Substitutions in a minibinder against bacterial shikimate kinase

Target, shikimate kinase: MKNIFLIGLPGSGKSTFGKSLASELDINHIDLDQVIESKEKKSITDIFKAHGETYFREIERKTLQEFLEEPQAEIISCGGGTPCFYDNMSRMNAAGLTIFLDIPVATIVKRVVDNHDRPLLKKKNLEKTIIQLRGERIKYYHQAKLIFDETHTLAEAVEEIQPYLKIQP

Starting binder: SLKERVREIIRLLREDVARARREGRVADEEVLRSYRGQLDDIERAVDADDDLVEDGAEKAKFLSQLRPDEFFPGQEPQQ

Predicted structure:
């Protein structure tokens, strides 16, 4: 197996889980949005401000393509929208292992609002926004080869992934 | 500064929401109002209390990742 691609909603813990998984497997972790920011010398927000979403999605597609062309057993955490544009999802599935982190909306909401004693965001309002986004994107996320949820331990995930980690010297 | 960055993120997201509404691209007005209300809550908090600026930045960044596709698919380049 070449690359492992983590997909899912914002707040599903793709980067945190990806780092833990990469450490356990002794391979590199890559955050696709951070690679884009490094190449553009701008935050994602500044890219959107300067050039708009169409430009960002084109850069995202091109940046993703670099990992698809250079098979290395790396864990790549994708942005929440990466699977939803162009043919990115089908290309990731052709090139490696895709894993959807299917975390319940209520859990994502709790993670976001529980990190401060005086929460800035109201749970009900945030939940509505996340439910809408999930509804728009789930048809792409469900194309993943594996689906993990919050009940999967790291050890269980490693066991399920091992058969896909073929020798890549 | 971080406060200026929070204000800028909020401004950008408000513009995207306003554009989506003008163009008739909003399928669920309650979701739109909830999203706008969250932007307003963050801005009020960071304007009133500098101790909330770091949390406001985290929340604004999180909301920027939740931009519903129906709000943003027609976003025009700035350049």
């Amino acid at each position: 197996m070449k690359n492992i691609f983590l997909i899912g909603l914002p707040g599903s813990g793709k980067s945190t889980f990806g780092k833990s998984l990469a450490s356990e497997l002794d391979i590199n972790h890559i955050d696709l949005d951070q690679v884009i920011e490094s190449k553009e010398k701008k935050s994602i927000t500044d890219i959107f401000k300067a050039h708009g979403e169409t430009y960002f999605r084109e850069i995202e597609r091109k940046t993703l393509q670099e990992f698809l062309e250079e098979p290395q057993a790396e864990i790549i955490s994708c942005g929440g929208g990466t699977p939803c544009f162009y043919d990115n999802m089908s290309r990731m599935n052709a090139a490696g292992l895709t894993i959807f982190l299917d975390i319940p909306v209520a859990t994502i909401v709790k993670r976001v609002v529980d990190n401060h004693d005086r929460p800035l965001l109201k749970k009900k309002n945030l939940e509505k926004t996340i439910i809408q986004l999930r509804g728009e994107r789930i048809k792409y996320y469900h194309q993943a080869k594996l689906i993990f949820d919050e009940t999967h331990t790291l050890a269980e995930a490693v066991e399920e992934i091992q058969p896909y980690l073929k020798i890549q010297p | 500064s971080l406060k200026e960055r929070v204000r800028e993120i909020i401004r950008l997201l408000r513009e995207d929401v306003a554009r989506a509404r003008r163009e008739g691209r909003v399928a669920d007005e309650e979701v739109l109002r909830s999203y706008r209300g969250q932007l307003d809550d963050i801005e009020r908090a960071v304007d009133a209390d500098d101790d909330l600026v770091e949390d406001g930045a985290e929340k604004a960044k999180f909301l920027s990742q939740l931009r519903p596709d129906e709000f943003f698919p027609g976003q025009e380049p700035q350049q």

Nothing here rests on measurement; every structure and every effect on binding is predicted.

1. Binder glutamine 38, in helix 2, touches target Leu121, Asn125 and Leu126 and hydrogen-bonds to Thr129 and the Leu126 backbone. Will the target be bound less tightly after changing glutamine 38 to asparagine? Prediction: No, about equally tightly. The shorter amide keeps only the Leu121 contact, but binder Phe71 now meets target Leu133, which may compensate. The starting design remains the running best.

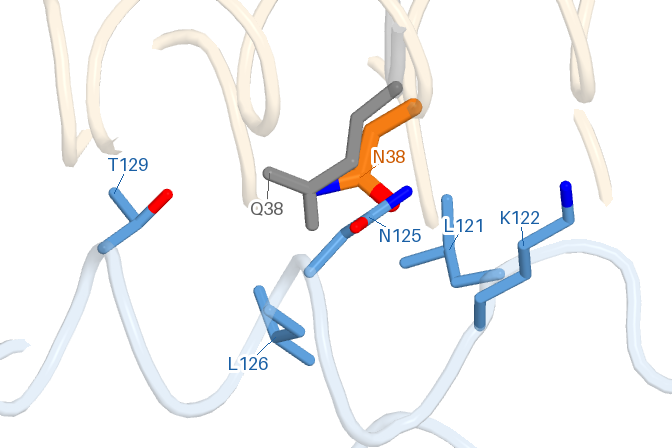
Glutamine 38 (gray) to asparagine (orange), with target Leu121, Asn125, Leu126 and Thr129 in blue. In every panel, a dashed line is a polar contact in that particular model; the text follows the consensus of the predictions, so the two can differ.

2. Binder aspartate 28, in a loop, has no lasting target contact, while glutamate 30 in helix 2 forms a salt bridge with target Lys128. Would changing aspartate 28 to glutamate and glutamate 30 to arginine make binding weaker or stronger? Prediction: Weaker, most likely. No reliable complex emerges. Arginine may repel Lys128, though the two substitutions cannot be judged separately.

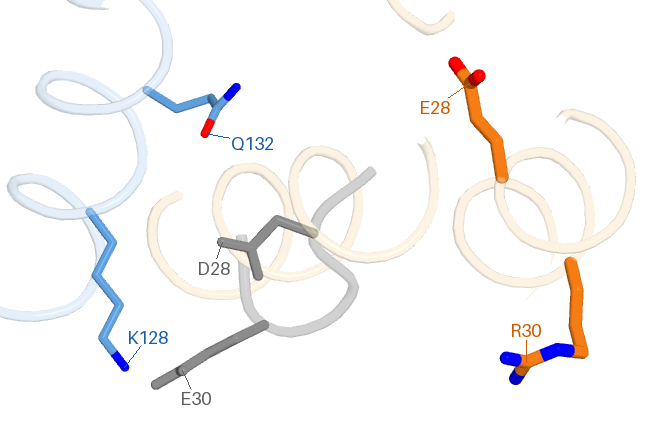
Aspartate 28 to glutamate and glutamate 30 to arginine, overlaid near target Lys128 and Gln132.

3. Binder serine 64, in helix 3, only grazes target Thr45. Is the serine 64 to alanine variant a poorer binder than the running best? Prediction: No, an equivalent binder. Alanine grazes Thr45 too, suggesting that the hydroxyl adds little. Binder Asp41 gains a salt bridge to target Lys122, and binder Phe62 loses target Gly11. The substitution is not kept.

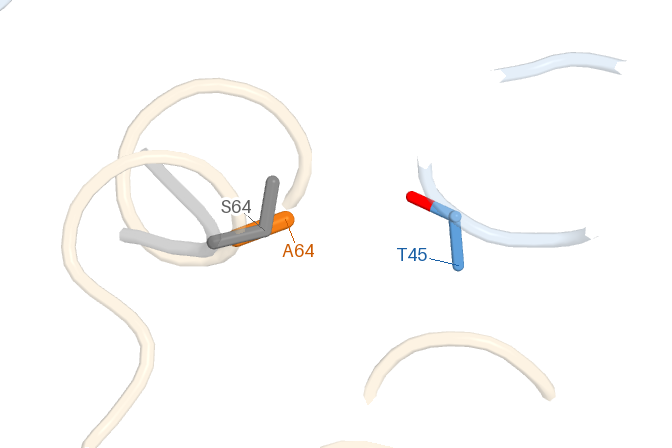
Serine 64 to alanine, beside target Thr45.

4. Binder arginine 5, in helix 1, hydrogen-bonds to target Ser43 and pairs with Asp46. Binder phenylalanine 62, in helix 3, nestles among target Pro10, Gly11, Val112, Leu126 and Ile130. Is changing arginine 5 to asparagine and phenylalanine 62 to methionine likely to harm binding? Prediction: Yes, likely harmful. The binder cannot be placed with confidence. Losing the charge pair, the ring or both could be responsible.

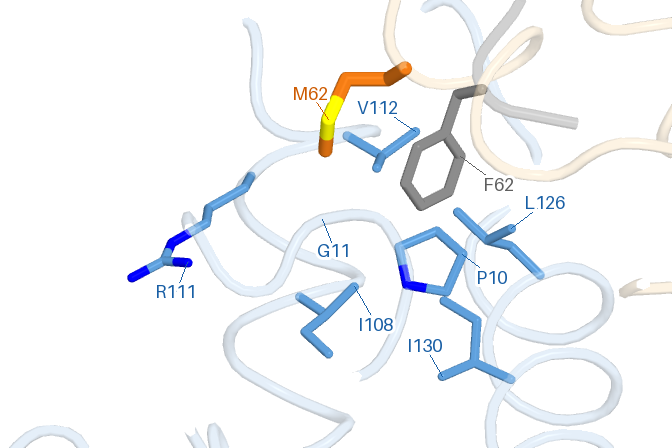
Phenylalanine 62 to methionine, among target Pro10, Val112, Leu126 and Ile130.

5. Binder glutamate 8, in helix 1, pairs with target Lys49. Binder lysine 59, in helix 3, lies against target Val112, Leu120 and Leu121 and hydrogen-bonds to the Val112 backbone. Would a variant changing glutamate 8 to phenylalanine and lysine 59 to serine outcompete the running best? Prediction: Plausibly not; they look evenly matched. Phe8 finds no steady partner, and Ser59 keeps only Leu121. Binder Gln38 loses target Leu121, while binder Ala45 gains target Leu120, perhaps offsetting the losses. Neither substitution is kept.

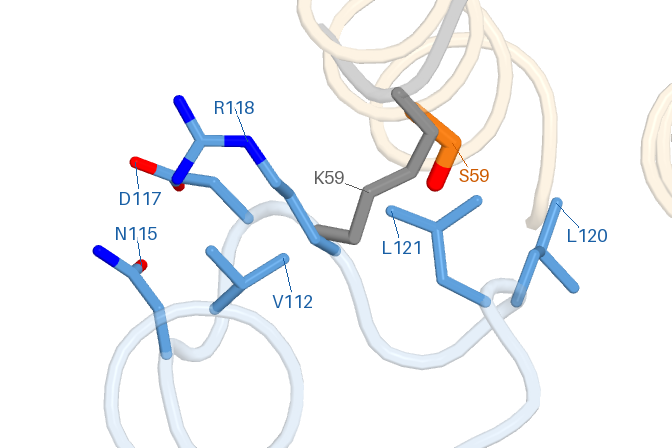
Lysine 59 to serine, near target Val112, Leu120 and Leu121.

6. Binder lysine 59 thus retains its contacts with target Val112, Leu120 and Leu121. Will the target be bound less tightly after changing lysine 59 to phenylalanine? Prediction: Yes, less tightly. The variant has no dependable placement. Since the serine-bearing variant holds its own, crowding by a rigid ring seems a likelier cause than the lost charge.

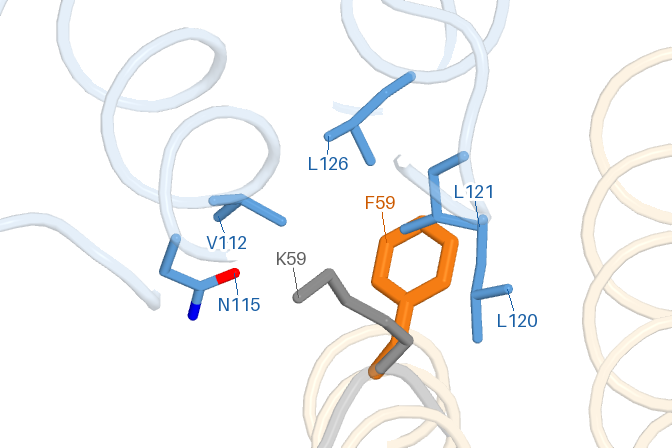
Lysine 59 to phenylalanine, overlaid near target Val112, Leu120 and Leu121.

7. Binder glutamate 76, in the C-terminal loop, makes no consistent target contact. Would the glutamate 76 to valine variant bind weaker than the running best, or stronger? Prediction: Much stronger, most likely. Valine has no consistent partner either. Binder Ala45 gains contact with target Leu120 as binder Lys59 loses it, but these changes do not explain so large a gain. This variant becomes the running best.

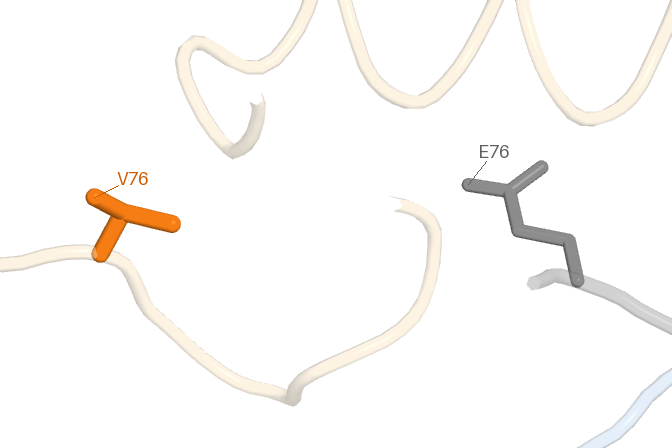
Glutamate 76 to valine, overlaid, with no target residue close enough to draw.

8. Binder glutamine 38 hydrogen-bonds to target Leu126 and Thr129, and binder phenylalanine 62 sits among target Pro10, Val112, Leu126 and Ile130. Is a variant changing glutamine 38 to tyrosine and phenylalanine 62 to lysine a poorer binder than the running best? Prediction: Yes, a far poorer binder. Its position on the target is uncertain. Tyrosine may be too bulky, and lysine would bring a charge into nonpolar surroundings, but neither effect is isolated.

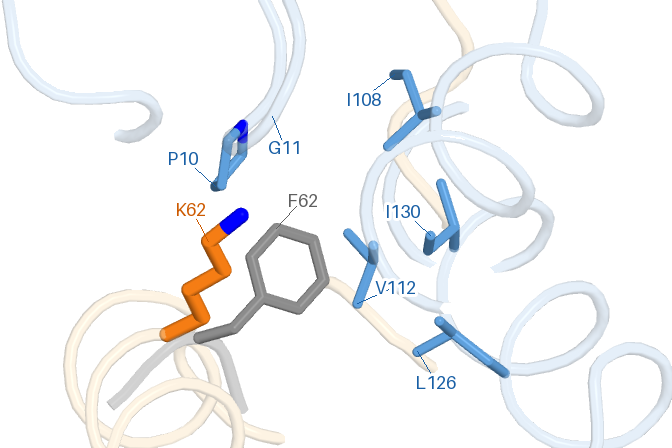
Phenylalanine 62 to lysine, overlaid among target Pro10, Val112, Leu126 and Ile130.

9. In the running best, serine 34 of helix 2 rests against target Lys128. Is serine 34 to alanine likely to be harmful to binding? Prediction: No, likely beneficial. Alanine touches both Asn125 and Lys128 of the target, and binder Pro68 reaches target Gln132. Its methyl group probably suits this close approach, and alanine also favors helices. Ala34 joins Val76 in the running best.

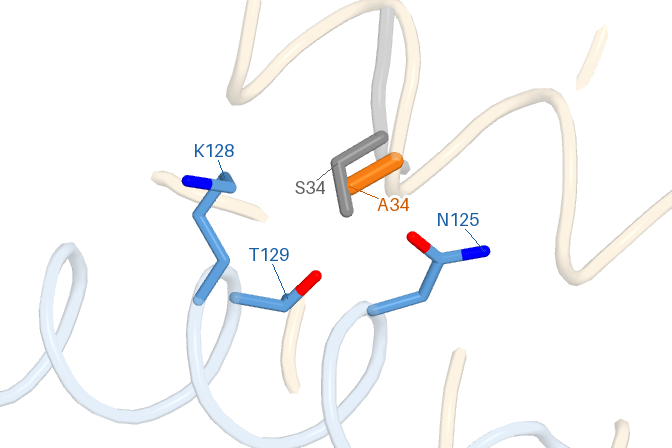
Serine 34 to alanine, facing target Asn125, Lys128 and Thr129.

10. Binder aspartate 69, in the C-terminal loop, forms a salt bridge with target Arg137. Despite their like charges, it also touches target Glu136 and hydrogen-bonds to it through the backbone. Would the aspartate 69 to glutamate variant outcompete the running best? Prediction: No, plausibly it would lose by a wide margin. Glutamate keeps Arg137 but leaves Glu136 for another target acid, Glu53, and binder Pro68 loses target Gln132. The extra length probably disturbs the loop's fit.

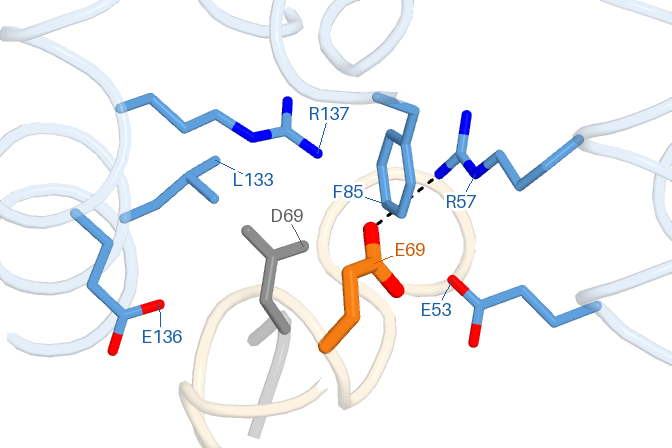
Aspartate 69 to glutamate, with target Glu53, Glu136 and Arg137.

11. Binder tyrosine 35, in helix 2, leans on target Thr129. Will the target be bound less tightly after changing tyrosine 35 to leucine? Prediction: Yes, far less tightly. No trustworthy arrangement emerges. The Thr129 contact hardly explains this alone, so the ring may also support the binder's own fold.

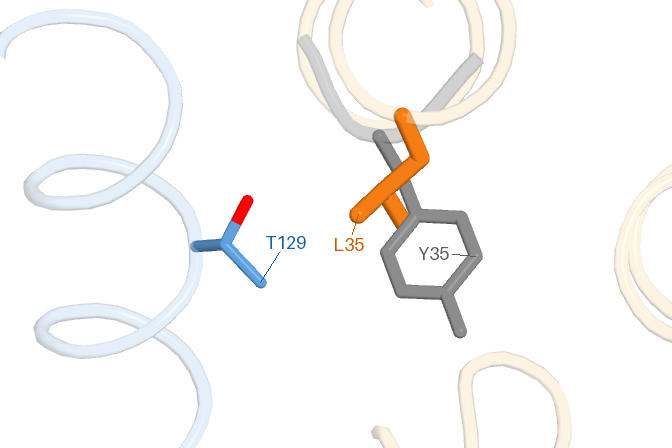
Tyrosine 35 to leucine, beside target Thr129.

12. Binder leucine 52, in helix 3, meets target Leu120. Would the leucine 52 to histidine variant bind weaker than the running best, or stronger? Prediction: Much weaker, most likely. The modelled complex is too uncertain to show new contacts. A polar imidazole is probably a poor replacement where two leucines shield each other from water.

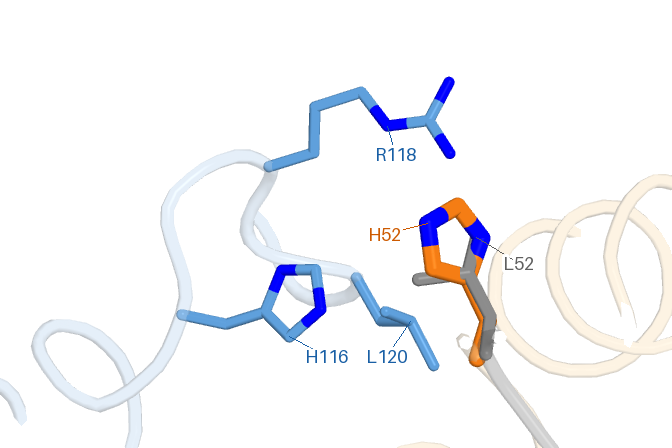
Leucine 52 to histidine, overlaid near target His116, Arg118 and Leu120.

13. Binder phenylalanine 62 contacts target Pro10, Gly11, Val112 and Leu126. Is the phenylalanine 62 to leucine variant a poorer binder than the running best? Prediction: Yes, a far poorer binder. It settles into no clear position. This lone substitution suggests that being hydrophobic is not enough and that the site needs the ring's size and shape, consistent with the methionine and lysine variants.

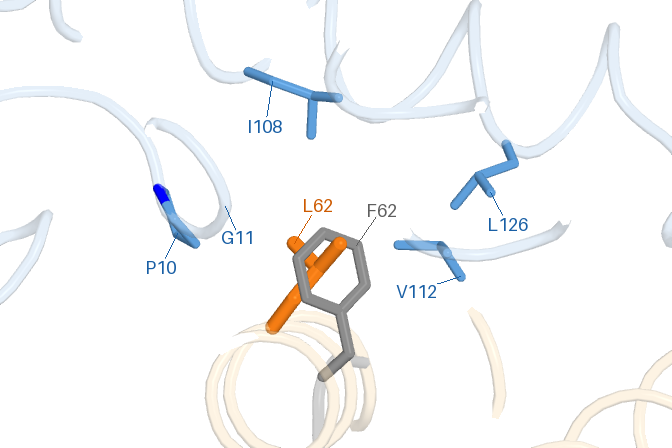
Phenylalanine 62 to leucine, among target Pro10, Gly11, Val112 and Leu126.

14. Binder phenylalanine 72, in the C-terminal loop, lies against target Phe48 and Glu53. Is phenylalanine 72 to proline likely to be harmful to binding? Prediction: Yes, likely very harmful. Proline merely brushes target Glu136, and the binder shifts. Its Glu70 gains salt bridges to target Arg57 and Arg137, and its Leu12 reaches target Thr45. However, binder Ala34, Ala45 and Pro68 lose target Lys128, Leu120 and Gln132, respectively. Removing the ring and constraining the backbone may unseat the wider interface.

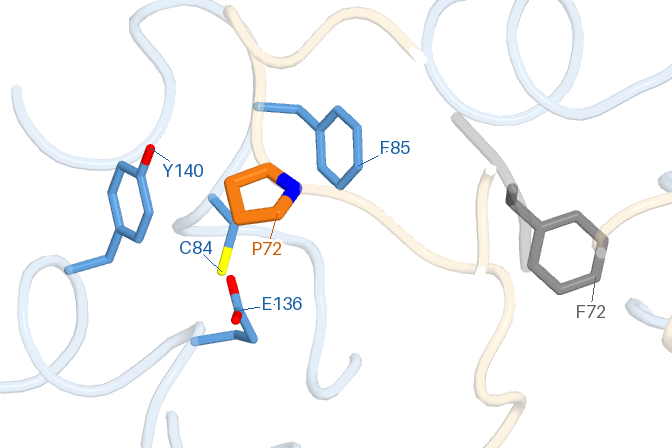
Phenylalanine 72 to proline, overlaid near target Cys84, Phe85, Glu136 and Tyr140.

15. Neither the binder's loop aspartate 28 nor its glycine 37, in helix 2, steadily touches the target. Would a variant changing aspartate 28 to serine and glycine 37 to glutamate outcompete the running best? Prediction: Yes, plausibly it would. Glu37 forms a salt bridge with target Lys122 and a hydrogen bond to Asn125. Binder Ser28 has no partner, and binder Leu66 loses target Leu133. The new polar contacts could explain the gain, although neither substitution is tested alone. Both are carried forward.

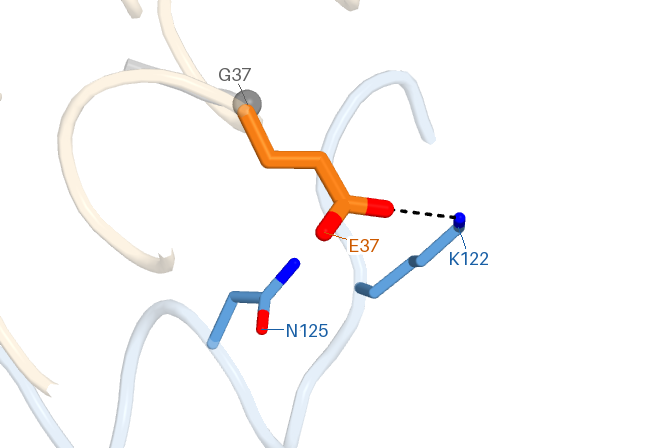
Glycine 37 to glutamate, with target Lys122 and Asn125.

16. Binder glutamine 38 now hydrogen-bonds to target Thr129 and the backbones of Asn125 and Leu126, while touching Leu121. Will the target be bound less tightly after changing glutamine 38 to glutamate? Prediction: Yes, far less tightly. No convincing complex results. Glutamate has a similar shape, but it lacks the amide's hydrogen-bond donor and may bury a charge. That would fit the earlier tolerance of neutral asparagine.

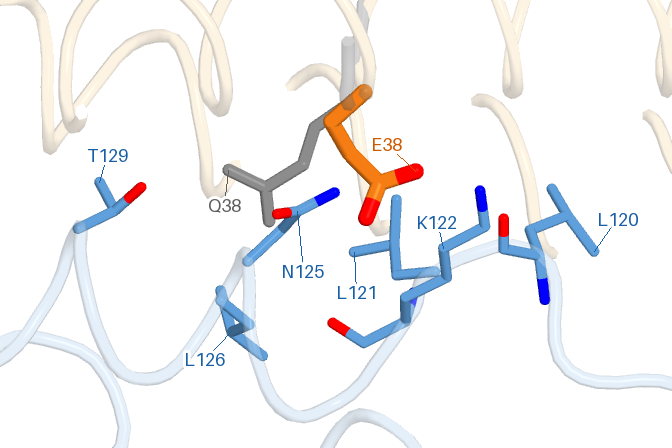
Glutamine 38 to glutamate, overlaid near target Leu121, Asn125, Leu126 and Thr129.

17. Binder serine 28 has no regular target contact, while binder leucine 66, in helix 3, touches target Pro10 and Ile130. Would changing serine 28 to aspartate and leucine 66 to phenylalanine make binding weaker or stronger? Prediction: Much weaker, most likely. The binder's placement is unresolved. Earlier designs accommodate Asp28, so crowding by the larger ring is plausible, but the two effects are not separated.

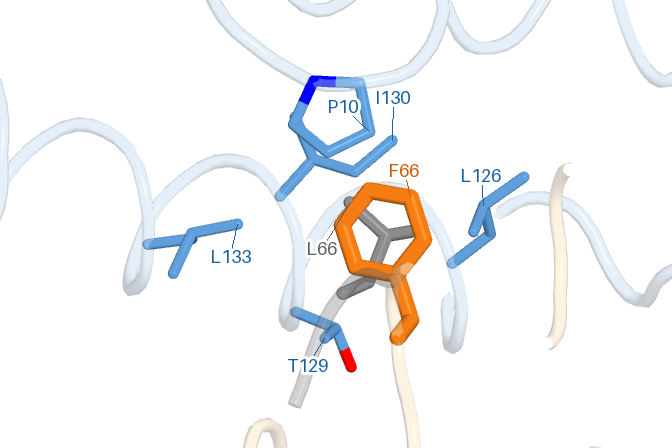
Leucine 66 to phenylalanine, near target Pro10, Ile130 and Leu133.

The best design overall is variant 15, which combines aspartate 28 to serine, serine 34 to alanine, glycine 37 to glutamate and glutamate 76 to valine. It has a confidently modelled interface and is predicted to bind far better than the starting design.

Final binder: SLKERVREIIRLLREDVARARREGRVASEEVLRAYREQLDDIERAVDADDDLVEDGAEKAKFLSQLRPDEFFPGQVPQQ

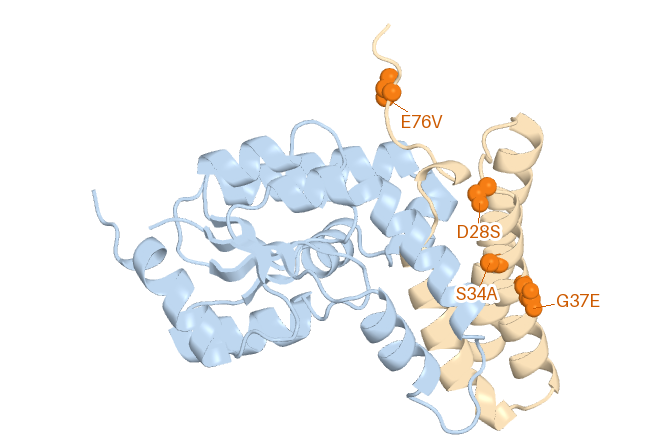
The final complex, with the target pale blue, the binder pale orange and the substituted side chains as orange spheres.

What does this target want from a binder? The predictions favor well-fitted nonpolar side chains: an aromatic ring at binder position 62 and probably leucine at 66 for the target patch around Pro10, Val112, Leu126 and Ile130, plus leucine at 52 against target Leu120. In binder helix 2, they favor small Ala34, aromatic Tyr35 and a neutral amide at 38, with Glu37 (tested only alongside Ser28) facing target Lys122. In the binder's C-terminal loop, they favor short, acidic Asp69, aromatic Phe72 and, for unclear reasons, Val76. They argue against a charge at 38, a polar ring at 52, a bulky ring at 59, leucine at 35 or 62, a longer acid at 69 and proline at 72.